# Fitting a nanobody to the strand and helix of an archaeal PPC domain

How does a binder grip a surface that mixes bare backbone, greasy side chains and negative charge? That is the problem posed by this site on a PPC domain-containing protein from Archaea. A strand offers hydrogen-bonding groups, a neighboring helix adds nonpolar surface, and acidic residues flank both. The binder is a 124-residue nanobody (VHH). All structures and binding outcomes here are computed, and none has been measured.

Target sequence: MSTNYTVILDDNEDIFSALETFAKENEITYGMIISAKGAIKHFDIISHGQRGTVEKINYKREFEVNALSGKIDVKDGGIRIKMNALVSSSGFTPITGELLNGKVAGSLQIVIRKVDMKKMIEA

Starting nanobody: QVQLQESGGGLVQPGGSLRLSCAASGRGGYSPRMGWFRQAPGKGREFVASINFNLGKTDYTDSVKGRFTISRDNAKNTMYLQMNNLKPEDTATYYCARKTRPSSITSPSSYGHWGQGTQVTVSS

Numbering runs sequentially along each chain and follows no antibody scheme. Mutations are always in the nanobody, and target residues are marked as such. Each mutant is compared with the reference, the best design up to that point.

## CDR1 and CDR2 at the strand and its acidic flanks

What does R27Q do in CDR1?

Prediction: It outperforms the starting design in silico and becomes the reference. R27 lies against target N26 and E27, forming a salt bridge with the latter. Glutamine still rests on target N26 and replaces the salt bridge with a hydrogen bond. A neutral polar group seems to be enough here, perhaps because an exposed ion pair gains little over contact with water.

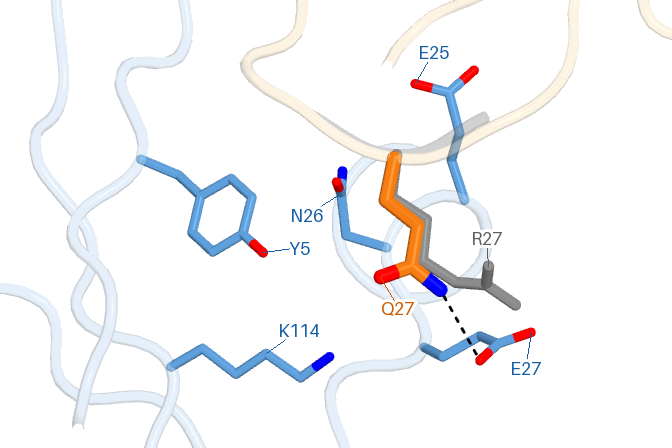
R27Q is shown near target N26, E27 and K114, with the old side chain gray, the new one orange and target residues blue. In every panel, a dashed line is a polar contact in that particular model; the discussion ignores those that don't recur across predictions.

How does R33W/L55I, spanning CDR1 and CDR2, compare?

Prediction: The calculation strongly disfavors it, and the pair is dropped. In the reference, R33 forms a salt bridge with target D10, while L55 leans on target N12 and E13. The mutant has no reliable binding geometry. Tryptophan cannot supply the charge, and isoleucine branches closer to the backbone than leucine, but either change could be responsible.

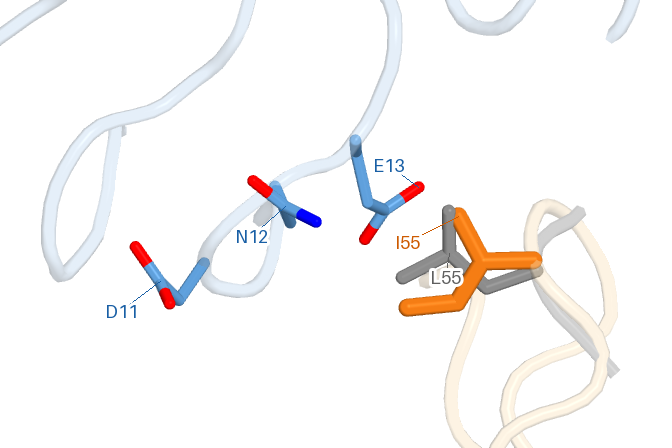
L55I is shown beside target D11, N12 and E13, with the mutant laid onto the reference pose.

What follows from adding a methyl group to CDR1 with G28A?

Prediction: The mutant underperforms by a wide margin in silico, so glycine stays. G28 hydrogen-bonds through its backbone to target N26. Alanine has the same backbone groups, yet the complex cannot be modelled with confidence. The loop may need a conformation that glycine adopts most easily, or there may be no room for a side chain.

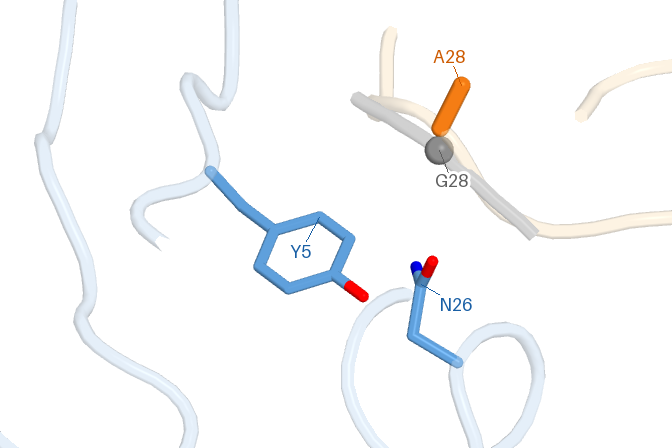
G28A is overlaid on the reference pose near target Y5 and N26.

What happens when N54Y puts an aromatic ring in CDR2?

Prediction: It is heavily disfavored by the calculation and is not kept. N54 hydrogen-bonds to target E13, whereas the tyrosine mutant finds no dependable pose. Tyrosine can also donate a hydrogen bond, but its hydroxyl lies much farther from the backbone and probably cannot stand in for the short amide.

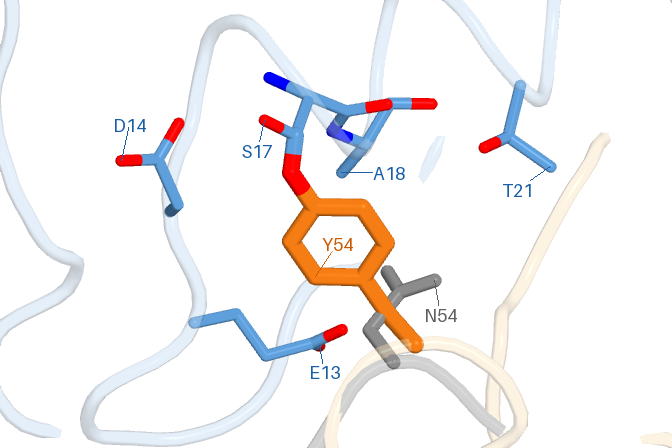
N54Y is shown with target E13, D14, S17, A18 and T21.

And what about the larger side chain of G28L?

Prediction: This mutant also underperforms badly in silico, leaving the reference unchanged. With leucine, the placement of the nanobody is uncertain, so the backbone bond to target N26 can no longer be assigned. Since small and large nonpolar groups fare alike, the difficulty seems to be having a side chain here at all.

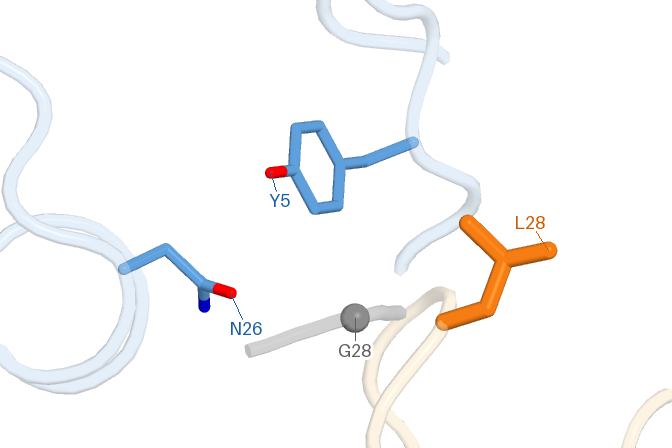
G28L is shown near target Y5 and N26.

How does S31N, a swap between polar residues in CDR1, fare?

Prediction: The calculation disfavors it sharply, and serine is retained. S31 sits against target I8 on the strand, and the asparagine mutant yields no trustworthy complex. Polarity alone is evidently insufficient, and the larger amide may fit poorly so close to the strand.

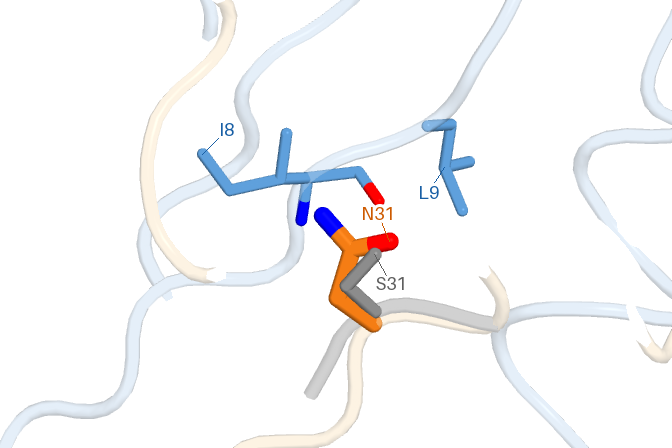
S31N is placed on the reference pose beside target I8 and L9.

## CDR3 near target I8

What comes of T100L/S109E in CDR3?

Prediction: The pair outperforms the reference in silico, and both mutations carry forward. Nanobody position 100 only grazes target I8, as threonine or as leucine, and neither S109 nor E109 holds a lasting contact with the target. Elsewhere, nanobody K99 gains a salt bridge to target D10. The loop may settle differently, but the direct contacts do not explain the gain, and neither mutation can be credited alone.

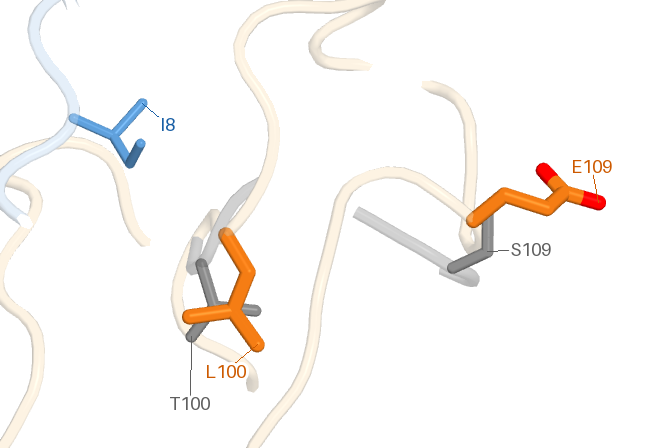
T100L/S109E is shown with target I8.

Staying in CDR3, what is the effect of P102L?

Prediction: It is favored by the calculation and becomes the reference. Proline only brushes target I8, S107 and Q109, while leucine nestles against target I8, K37, L108 and Q109. The longer nonpolar side chain plausibly covers surface that proline cannot reach. Nanobody Y30 also picks up target A18. The gain comes despite the loss of the K99 salt bridge and of a hydrogen bond from Q27 to the backbone of target N26.

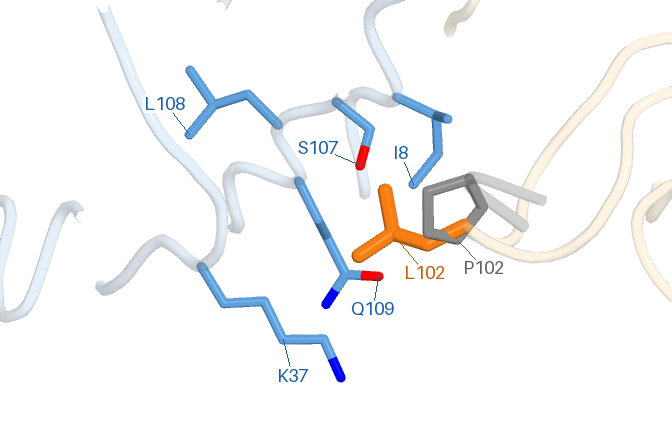
P102L is shown among target I8, K37, S107, L108 and Q109.

## CDR1 and its neighbors between strand and helix

How does the CDR1 double mutant G28N/S31R compare?

Prediction: It falls far behind the reference in silico and is discarded. N28 gives up the backbone bond to target N26 and makes only glancing contact with target Y5 and N26. S31 in the current reference hydrogen-bonds to the backbone of target I8; arginine keeps the contact but loses that bond.

The loop appears to shift. Nanobody G29 takes over the bond to target N26, and Y30 gains contact and a hydrogen bond with target E13. Meanwhile, Q27 loses its bonds to target E27 and K114, and P32 leaves target L9. The new contacts apparently do not compensate, though the blame cannot be divided between the mutations.

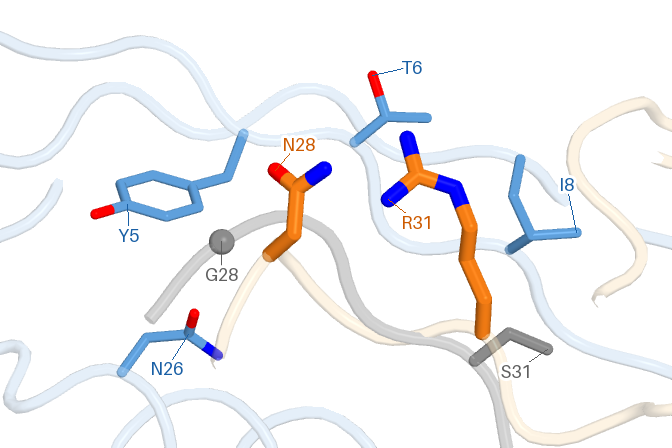
G28N/S31R is shown with target Y5, T6, I8 and N26.

What does Y30I/R98K do across CDR1 and CDR3?

Prediction: The calculation strongly disfavors the combination, and neither change is kept. Y30 pairs its backbone with that of target T6 and I8, while its ring lies among target V7, A18, T21, F22 and E25. R98 forms a salt bridge with target E25. The mutant has no well-defined pose, and changing both residues at once leaves the cause open.

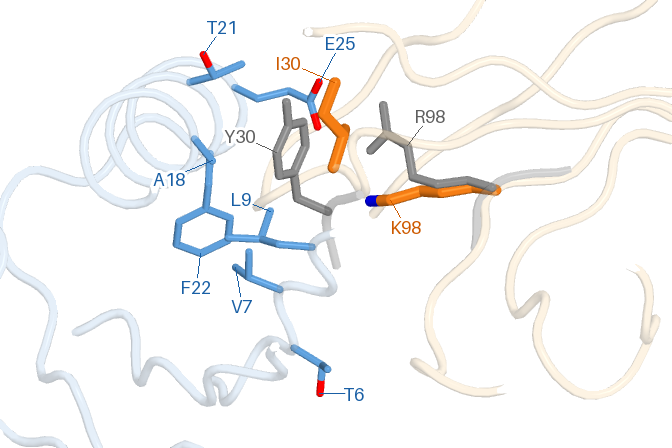
Y30I/R98K is laid onto the reference pose among target T6, V7, L9, A18, T21, F22 and E25.

What about R98K on its own?

Prediction: It underperforms in silico, though less severely than the pair, and arginine stays. Lysine keeps the positive charge but loses the salt bridge to target E25 and holds no other steady target contact. Nanobody Y30 also trades target A18 for L9. Arginine's reach and broad guanidinium group probably matter. The milder loss suggests that Y30I adds to the damage in the pair.

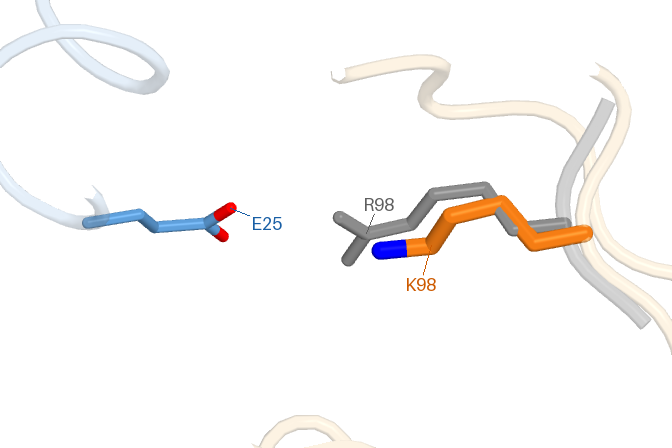
R98K is shown with target E25.

How does the complex respond to Y30L?

Prediction: The mutant is heavily disfavored by the calculation, so tyrosine remains. Leucine could in principle make the same backbone bonds to target T6 and I8, yet no convincing pose emerges. Taken with the isoleucine mutant, this suggests that hydrophobicity is not enough. The long, flat tyrosine may be needed to fill the space between strand and helix.

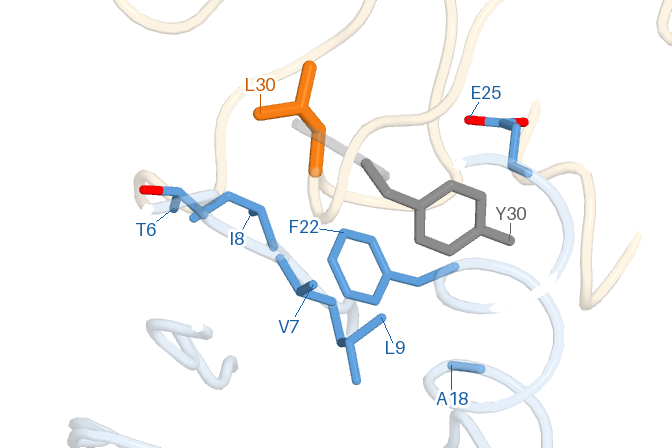
Y30L is overlaid on the reference pose with target T6, V7, I8, L9, A18, F22 and E25.

Returning to nanobody position 27, what does Q27M do?

Prediction: It underperforms greatly in silico and is set aside. Q27 rests on target N26 and hydrogen-bonds to target E27 and K114, while the methionine mutant cannot be placed reliably. Methionine is similar in size but lacks the amide. An amide both donates and accepts hydrogen bonds, which may explain why glutamine suits these oppositely charged neighbors better than methionine or arginine.

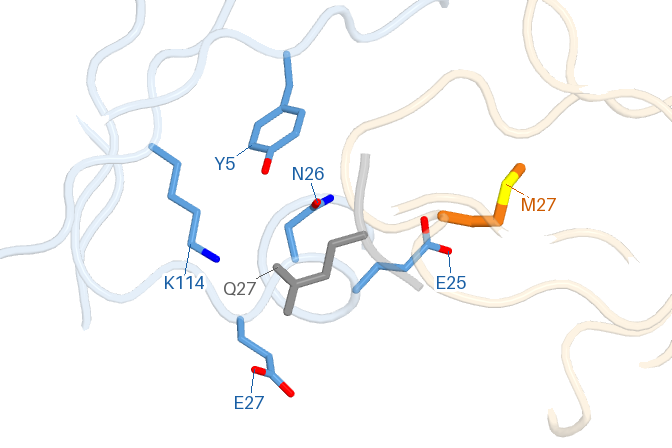
Q27M is placed on the reference pose near target Y5, E25, N26, E27 and K114.

What happens when G29D replaces the other glycine in this stretch?

Prediction: The calculation favors it, making it the new reference. G29 only skims target Y5 and T6. Aspartate lies against target T6 and hydrogen-bonds to its backbone, although nanobody Y30 loses touch with target A18. The short carboxylate probably satisfies an exposed backbone NH on the strand. Neighboring glycines can thus tolerate substitution very differently.

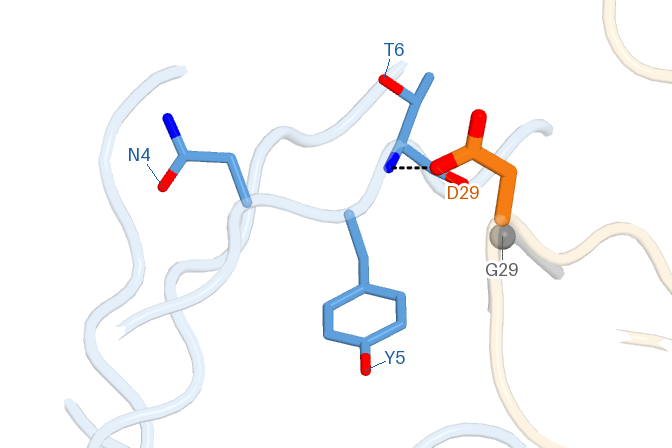
G29D is shown beside target N4, Y5 and T6.

What follows from removing a side chain with S31G?

Prediction: The mutant underperforms severely in silico, and serine stays. S31 touches target I8 and bonds to its backbone, but with glycine the pose is unresolved. Glycine removes the hydroxyl and may loosen the loop. Given the asparagine and arginine mutants too, this position seems to need a compact hydrogen-bonding side chain.

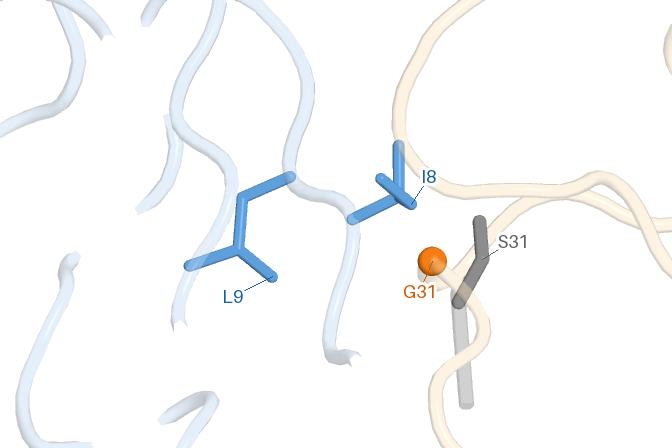
S31G is laid onto the reference pose beside target I8 and L9.

## The interface as a whole

The best design overall carries R27Q/G29D/T100L/P102L/S109E. It far outperforms the starting nanobody in silico, and its interface is predicted with confidence.

Final nanobody: QVQLQESGGGLVQPGGSLRLSCAASGQGDYSPRMGWFRQAPGKGREFVASINFNLGKTDYTDSVKGRFTISRDNAKNTMYLQMNNLKPEDTATYYCARKLRLSSITSPESYGHWGQGTQVTVSS

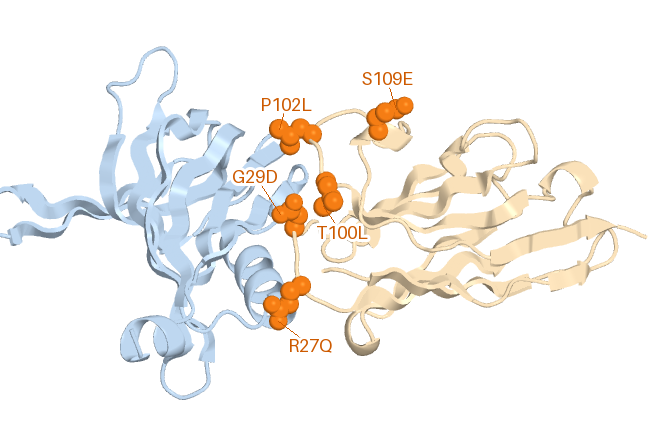
The final complex is shown with the target pale blue, the nanobody pale orange and the side chains that differ from the start as orange spheres.

So what does this target want from a binder? The predictions favor a CDR1 fitted closely to the strand from target T6 to I8. Aromatic Y30 pairs with the strand backbone and reaches the helix, with short, polar D29 and S31 bonding on either side. G28 meets target N26, and the amide of Q27 serves both target E27 and K114.

Around this core, the predictions favor hydrogen-bond donors facing the acids. Nanobody R33 and N52 meet target D10, N52 and N54 meet target E13, and R98 and framework N77 meet target E25. Nonpolar contact comes from P32 at target L9 and E13, L55 at target N12 and E13, and L102 at target I8 and Q109. N52, N77 and P32 are never varied, while R33, L55, L100 and E109 are tested only in pairs, so their individual roles are less certain.

The calculations argue against a side chain at nanobody position 28, an aliphatic residue at 30, and either enlarging or removing the serine side chain at 31. They also disfavor methionine at 27, tyrosine at 54 and lysine at 98. Added side-chain reach is favored at 29 and 102, where the original residues make only slight contact with the target.